# Nanobody design review: the HTH domain protein of Natrialba magadii

Target: MSHSMQATSPRTTPDGHSDDKLAADGDADKLLSILTDTDCRAILETITDTDDYLSASEVSDSCDVPLSTTYRKLDLLTDAAVLEERLRIRRSGQHVSEYTQKLDEISIAIEMDGGVAVELTQ

Starting nanobody, numbered sequentially along the chain: QVQLQESGGGLVQAGGSLRLSCAASGSDISGYYMGWYRQAPGKQRELVAVISKRVEYEADSVKGRFTISRDNAKNTVYLQMDSLRPEDTAVYYCNAEETSGNGERYWGQGTQVTVSS

Computed backbone of the complex, before any changes:
């Protein structure tokens, strides 16, 4: 077994996207709970519609989710690889994180052994 | 309130290496942008490197030579400094900045790095 069929690297589809598989028990459960969360969905919609990097305060203002909640949900979304983070250094010398969409598509399949496979396209 | 203590500075020959450590107490560093700044005599304090939970940045002047890293279990941030040059001579300060955007900034007392030619 030792990885003779392993998919340790993403496979590139014909359209140039990469596919990543998640284990059904840990990462898939986390991702599904995030996608059912109302605040997470509002944040995702805001970021997707903007097609650019947004700070937490910009997201919060745009989707009317309280700022403290927005920080927590952005953290969850970024940990799940749904969003991508970068650092911007303000002229004051302070740092701010900005976020943009990383995940393009999620596919859920019920496999023949009864397992659930989750695939991400980025 | 986080308190920061730097260590690992000293005198080193050009081309040599040092590893700076910044031990934090009072708060978990996972909620902060952790950074290293330096100040040479007669110059303004400048950013060297910063690390958030997920993202690392090193200034252009040190990219490829310095690497910032963190160990959350030890509540410590490191600056690995390789291929040192005399112009890297400065007092190096650890910095913690809250990620909330209203963030208070906290500074260590600094550690001297001196690179001789």
């Amino acid at each position: 077994m030792s990885h003779s069929m392993q998919a340790t690297s993403p496979r590139t589809t014909p359209d140039g996207h990469s596919d990543d598989k998640l284990a059904a028990d840990g990462d898939a459960d986390k991702l599904l709970s995030i996608l059912t969360d109302t605040d997470c969905r509002a944040i995702l919609e805001t970021i997707t519609d903007t097609d650019d990097y947004l700070s937490a305060s910009e997201v919060s203002d745009s989707c009317d989710v309280p700022l403290s909640t927005t920080y927590r949900k952005l953290d969850l979304l970024t940990d799940a690889a749904v969003l991508e983070e970068r650092l911007r250094i303000r002229r004051s010398g302070q740092h701010v994180s900005e976020y943009t969409q990383k995940l393009d598509e999620i596919s859920i399949a019920i496999e023949m052994d009864g397992g659930v496979a989750v695939e991400l396209t980025q | 309130q986080v308190q920061l203590q730097e260590s690992g500075g000293g005198l080193v020959q050009a081309g040599g290496s040092l590893r700076l450590s910044c031990a934090a107490s009072g708060s978990d560093i996972s909620g902060y942008y952790m950074g290293w700044y330096r100040q040479a005599p007669g110059k303004q304090r400048e950013l060297v490197a910063v690390i958030s939970k997920r993202v690392e940045y090193e200034a252009d002047s040190v990219k490829g030579r310095f690497t910032i890293s963190r160990d959350n279990a030890k509540n410590t941030v490191y600056l690995q400094m390789d291929s040192l040059r005399p112009e890297d001579t400065a007092v190096y300060y650890c910095n913690a900045e809250e990620t909330s955007g209203n963030g208070e900034r906290y500074w260590g007392q600094g550690t001297q790095v001196t690179v001789s030619s």

All structures here are computed, and every effect on binding is a prediction drawn from them, not a measurement.

## The strand around target H95

Round 1 tests S52D+E97K. Binder S52 rests against target L87, while binder E97 contacts target Q94 and hydrogen-bonds to H95. The variant is predicted to bind worse, and the starting design remains the incumbent. No reliable pose emerges, so the contacts offer no explanation.

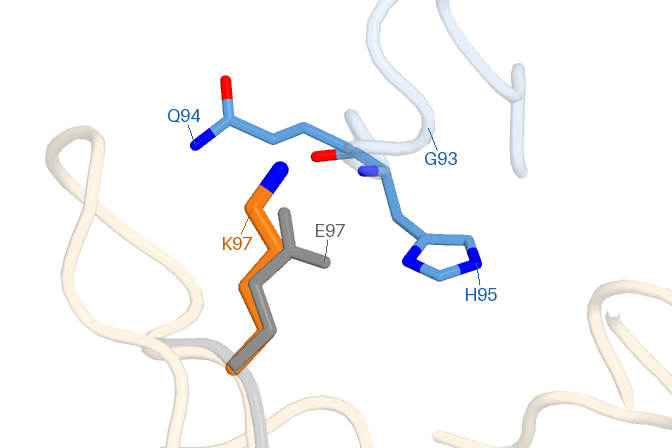
E97K overlaid on the earlier pose near target G93, Q94 and H95, with the old side chain gray, the new one orange and target residues blue. Here and below, any dashes link polar atoms that lie close in one sampled model; the text follows the consensus of the predictions, so the two can differ.

Round 2 makes Y33F+E56T. Binder Y33 lies against target L87, H95 and V96 and hydrogen-bonds to S97; binder E56 has no stable contact. Predicted binding is improved, and this becomes the incumbent. F33 keeps the ring contacts without the hydrogen bonds, T56 grazes L87, and binder Y37 replaces E97 in bonding to the H95 side chain. The ring may matter more than its hydroxyl, though neither swap is isolated.

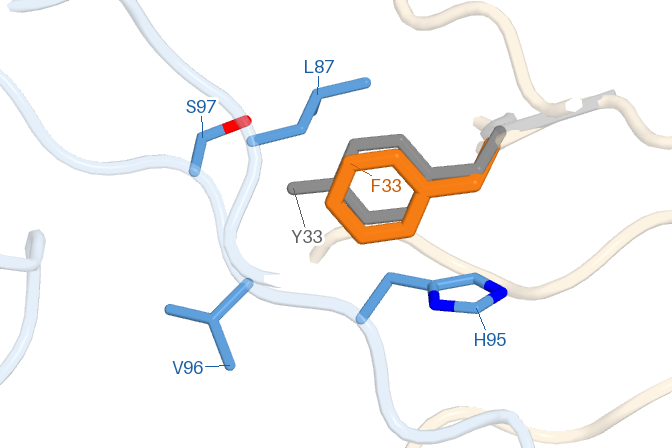
Y33F beside target L87, H95, V96 and S97.

## CDR3 between strand and helix

Round 3 tries E97W+S100D. Binder E97 touches target Q94 and bonds to the H95 backbone, and binder S100 meets target Y71. The pair is predicted to impair binding severely and is dropped. The model finds no dependable pose; bulk at 97 or an acid near the target's acidic helix could be responsible.

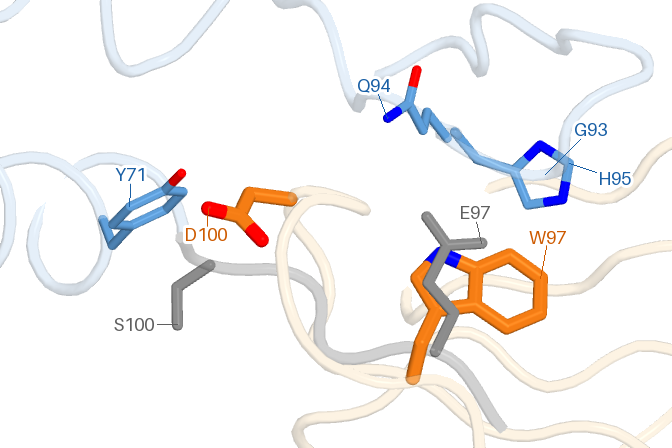
E97W+S100D overlaid on the earlier pose, with target Y71, G93, Q94 and H95.

Round 4 brings T99R+S100I. Binder T99 only brushes target Y71, the ring that S100 leans on. The result is a better predicted binder and the new incumbent. R99 forms a salt bridge with target D75 and a backbone hydrogen bond to Y71, I100 sits against Y71, and binder E97 regains its bond to the H95 side chain. Charge pairing and a more hydrophobic neighbor for the ring plausibly both help.

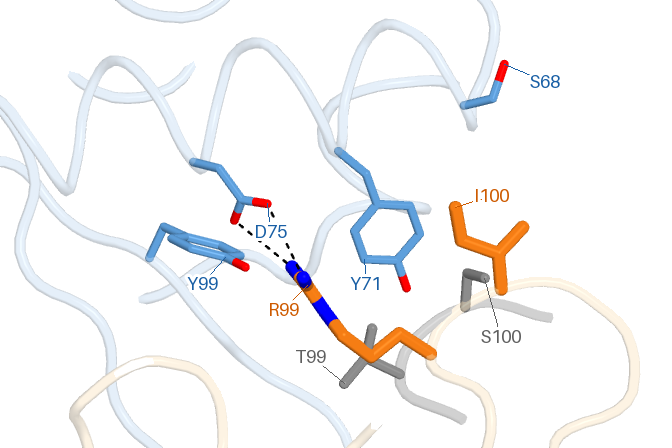
T99R+S100I among target S68, Y71, D75 and Y99.

## CDR2 along target D75 to I89

Round 5 enlarges two binder valines with V50I+V55I. V50 contacts target L87 and H95, and V55 contacts target E85. Predicted binding is sharply reduced, so both valines stay. I50 additionally reaches I89 and I55 reaches R86 and L87, while binder S52 loses a hydrogen bond to E85. The extra bulk may crowd CDR2 against the strand despite the wider contact.

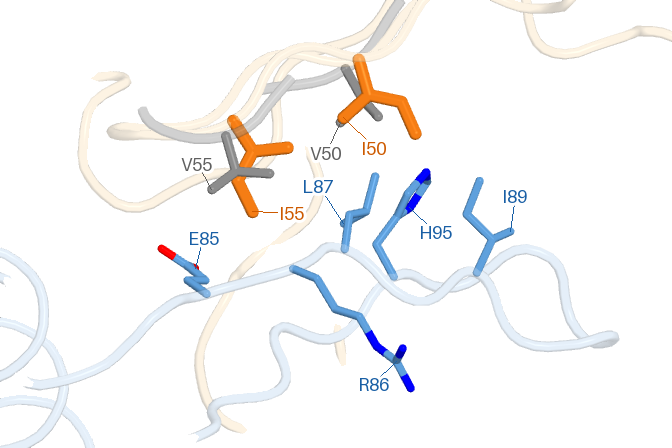
V50I+V55I against target E85, R86, L87, I89 and H95.

In round 6, S52D+N102K replaces binder S52, which hydrogen-bonds to target E85, and binder N102, whose backbone bonds to target Q94. This is predicted to be strongly deleterious, and the incumbent stands. D52 touches L87 and bonds to target S97 but puts a negative charge beside E85, a likely source of repulsion. K102 keeps only a glancing contact with Q94.

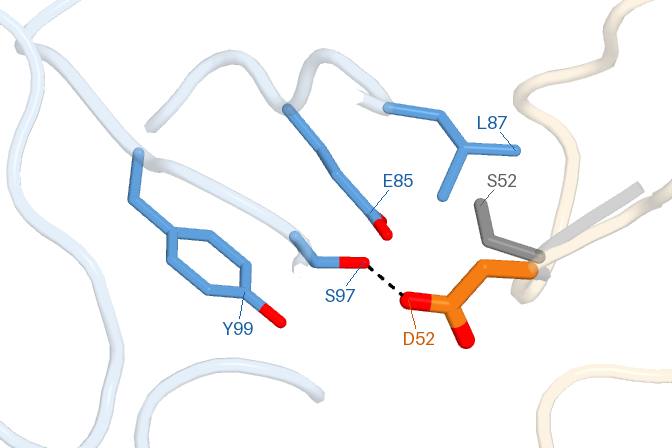
S52D near target E85, L87, S97 and Y99.

Round 7 removes two positive charges with K53N+R54T. Binder K53 forms a salt bridge with target D79, whereas R54 has no persistent partner in the incumbent. The variant is predicted to bind better and takes over. N53 lies against target D75 and hydrogen-bonds to its backbone and to T78 and D79. T54 touches T78 and bonds to E85 through both backbone and side chain. Short polar groups appear to fit this acidic patch more closely than long, flexible basic ones.

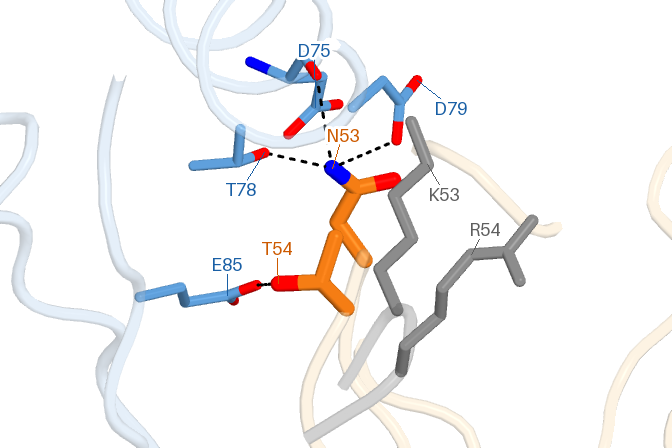
K53N+R54T facing target D75, T78, D79 and E85.

Round 8 applies S52R+N53A, replacing binder S52, bonded to target E85, and N53, bonded to target D75, T78 and D79. Predicted binding is reduced, and neither swap is kept. R52 forms salt bridges with D75 and E85, but A53 has no lasting contact, and binder T54 loses T78 and its backbone bond to E85. The new ion pairs apparently cannot make up for the lost network.

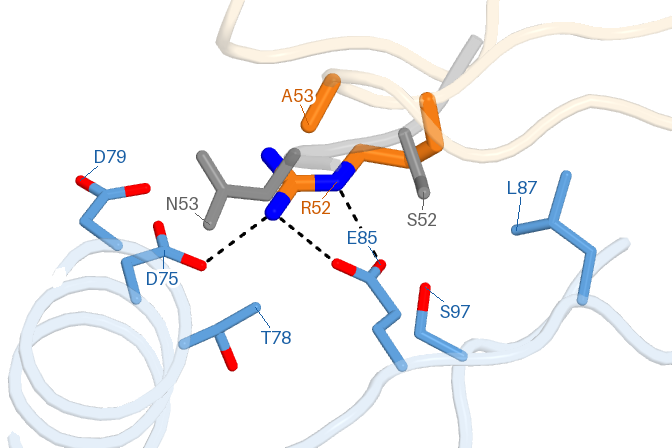
S52R+N53A with target D75, T78, D79, E85, L87 and S97.

Round 9 introduces N53L+R99M. Both original binder residues engage target D75, N53 within its hydrogen-bond network and R99 by a salt bridge. This is a much poorer predicted binder and is set aside. L53 still touches D75 and M99 still touches target Y71, but the polar interactions at both positions vanish. The target's carboxylates are probably left covered without suitable partners.

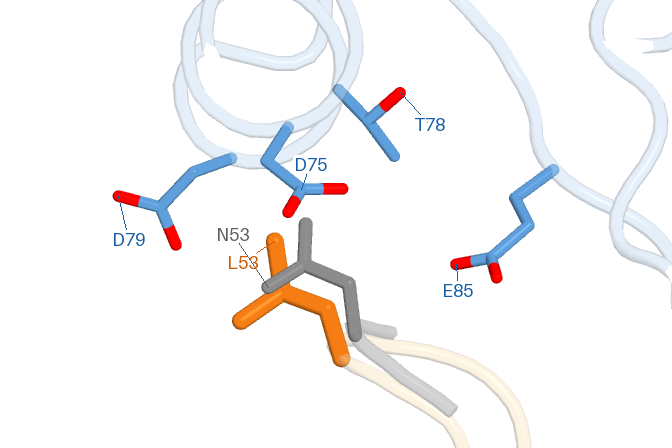
N53L beside target D75, T78, D79 and E85.

## Across the strands and toward target Y71

Round 10 combines F33Y+E97Q. Binder F33 covers target L87, H95, V96 and S97, and binder E97 bonds to both the backbone and side chain of H95. The combination is predicted to impair binding, leaving the incumbent in place. Y33 restores hydrogen bonds to target S97, but Q97 loses the H95 side-chain bond, and binder N53 loses its bond to the D75 backbone. Histidine may prefer a carboxylate partner, although the swaps are not separated.

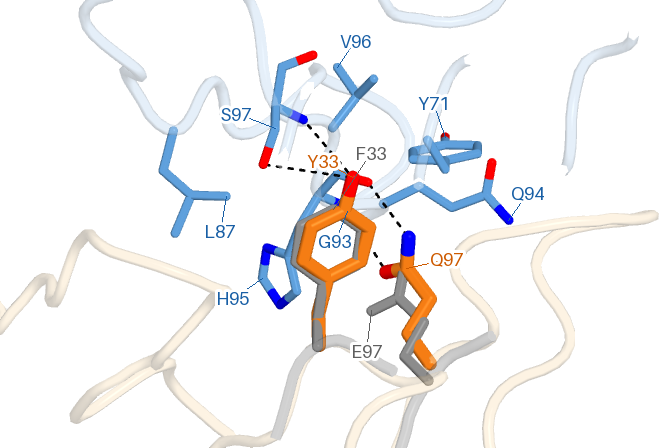
F33Y+E97Q with target Y71, L87, G93, Q94, H95, V96 and S97.

Round 11 makes V55A+I100M, where binder V55 touches target E85 and binder I100 touches target S68 and Y71. The pair is predicted to be beneficial and is carried forward. A55 adds a backbone hydrogen bond to E85 and contacts with R86 and L87, while M100 extends to L67. A smaller residue at 55 may let the binder's backbone approach the strand, which would fit the setback with isoleucine there.

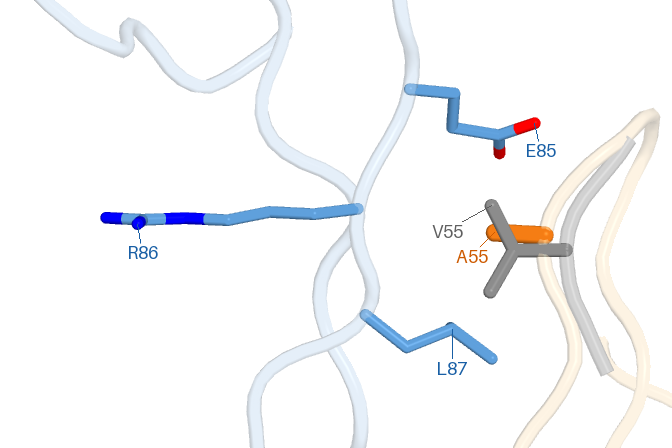
V55A alongside target E85, R86 and L87.

Round 12 tests S52A+M100I. Binder S52 bonds to target E85 and touches L87, and binder M100 spans target L67, S68 and Y71. Predicted binding is essentially unchanged, so the incumbent is retained. A52 keeps only the L87 contact, binder N53 gains a backbone bond to E85, and I100 reaches the same residues as methionine. Unless the effects cancel, the serine hydroxyl is dispensable and either hydrophobic residue serves at 100.

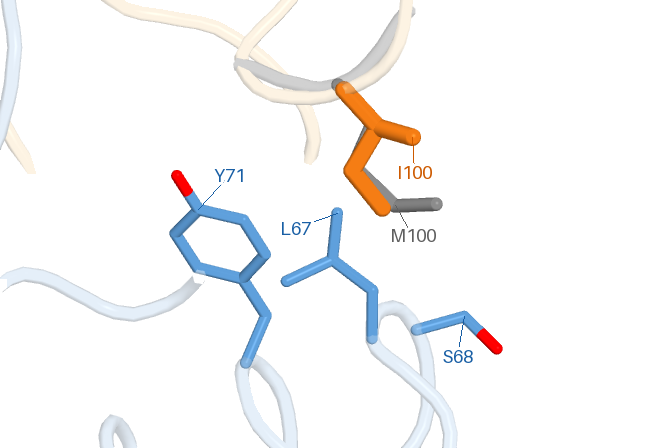
M100I against target L67, S68 and Y71.

Round 13 pairs F33Y+Y57L. Binder F33 sits on target L87 and H95 through S97, while binder Y57 just skims L87. The change is predicted to be about neutral and is not adopted. Y33 adds a bond to the target S97 backbone, and L57 settles against L87 and I89. Either ring seems acceptable at 33, which points tentatively to E97Q as the cost in round 10.

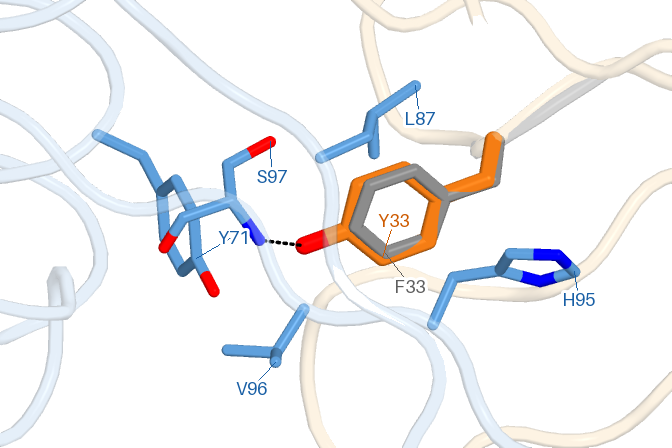
F33Y among target Y71, L87, H95, V96 and S97.

## The polar contacts of CDR3

Round 14 tries E97Q+N102P, altering binder E97, which bonds to target H95, and binder N102, whose backbone bonds to target Q94. The variant is predicted to bind worse, and the incumbent holds. Q97 again loses the H95 side-chain bond, even as binder Y37 picks one up. P102, which has no backbone NH, loses the bond to Q94 and scarcely meets it. Either loss could contribute.

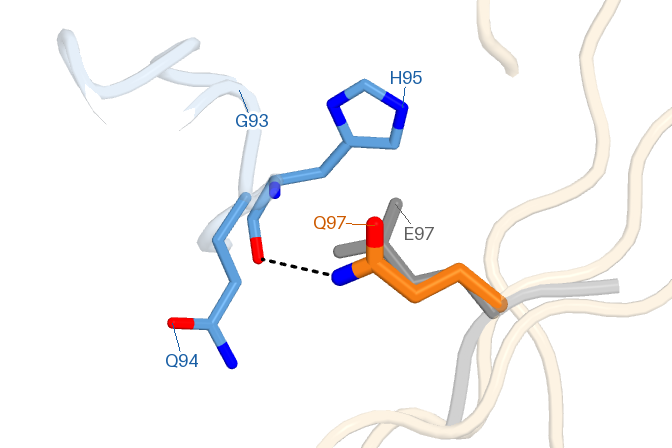
E97Q next to target G93, Q94 and H95.

Round 15 makes R99E+N102G. Binder R99 engages target Y71 and D75, and N102 holds target Q94 through its backbone. Predicted binding is reduced, and the swaps are discarded. G102 preserves the Q94 bond and E99 preserves the Y71 contacts, but the salt bridge to D75 is gone. Charge reversal is the likelier cause, though glycine could also loosen the loop.

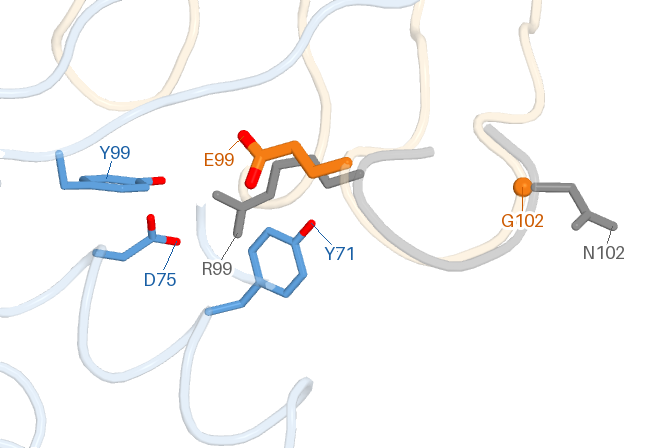
R99E+N102G with target Y71, D75 and Y99.

## CDR2 at the acidic patch

Round 16 tests S52T+N53D. Binder S52 contacts target E85 and L87, and N53 bonds to target D75, T78 and D79. The pair is predicted to be highly deleterious and is not kept. T52 reproduces the serine's contacts, but D53 finds no stable partner, and binder T54 and A55 lose their backbone bonds to E85. Replacing an amide that donates hydrogen bonds with a carboxylate probably pushes the loop away from the target's acids.

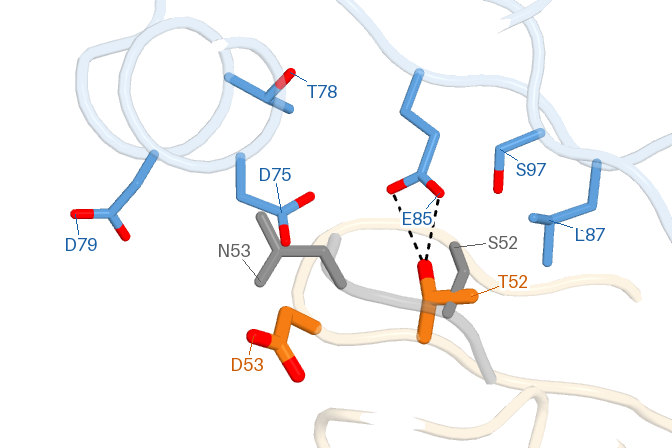
S52T+N53D facing target D75, T78, D79, E85, L87 and S97.

Round 17 applies S52R+N53G to the same binder serine, beside target E85, and asparagine, beside target D75, T78 and D79. The outcome is a poorer predicted binder, so the incumbent stays. R52 again pairs with D75 and E85, but G53 makes no steady contact and binder T54 loses its hold on T78 and E85. As in round 8, losing N53, adding arginine's bulk, or both seem to unseat the loop.

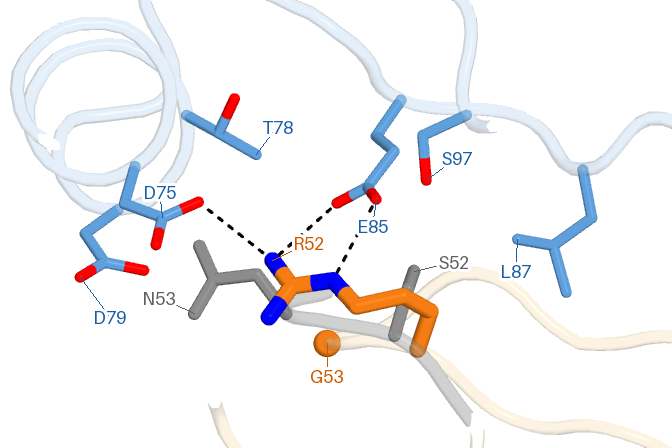
S52R+N53G near target D75, T78, D79, E85, L87 and S97.

## What this target wants from a binder

The best design comes from round 11 and carries Y33F+K53N+R54T+V55A+E56T+T99R+I100M, the last of these at a position that began as serine. It is predicted to bind far better than the starting nanobody, with a confidently modeled interface.

Its sequence: QVQLQESGGGLVQAGGSLRLSCAASGSDISGYFMGWYRQAPGKQRELVAVISNTATYEADSVKGRFTISRDNAKNTVYLQMDSLRPEDTAVYYCNAEERMGNGERYWGQGTQVTVSS

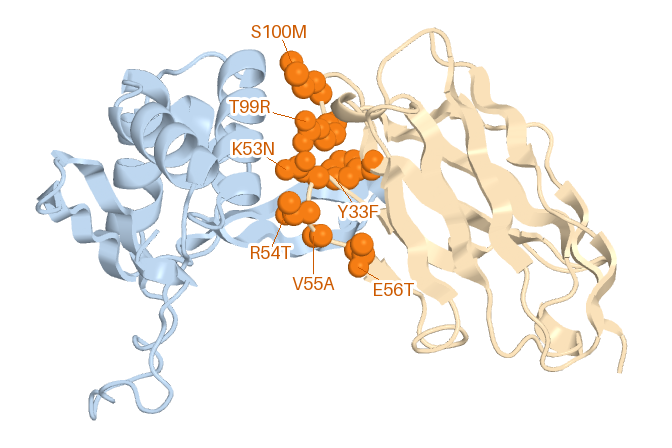
The whole final complex, with the target pale blue, the binder pale orange and side chains that differ from the start as orange spheres.

Against target D75, T78, D79 and E85, the predictions favor a compact, neutral CDR2: serine or alanine at binder 52, an amide at 53, threonine at 54 and a small residue at 55 that leaves room for backbone hydrogen bonding. In CDR3 they favor glutamate at 97 for target H95, arginine at 99 for target D75, and methionine or isoleucine at 100 for target L67, S68 and Y71, with the backbone of binder 102 free to bond to target Q94. An aromatic ring at binder 33 covers target L87, H95 and V96, with valine at binder 50 alongside H95.

The predictions disfavor variants with acids at binder 52, 53 or 99, extra bulk at 50 and 55, or replacements for N53 or E97. Added salt bridges do not rescue predicted binding when the CDR2 hydrogen-bond network is lost. Because every round pairs two swaps, these single-position preferences remain inferences.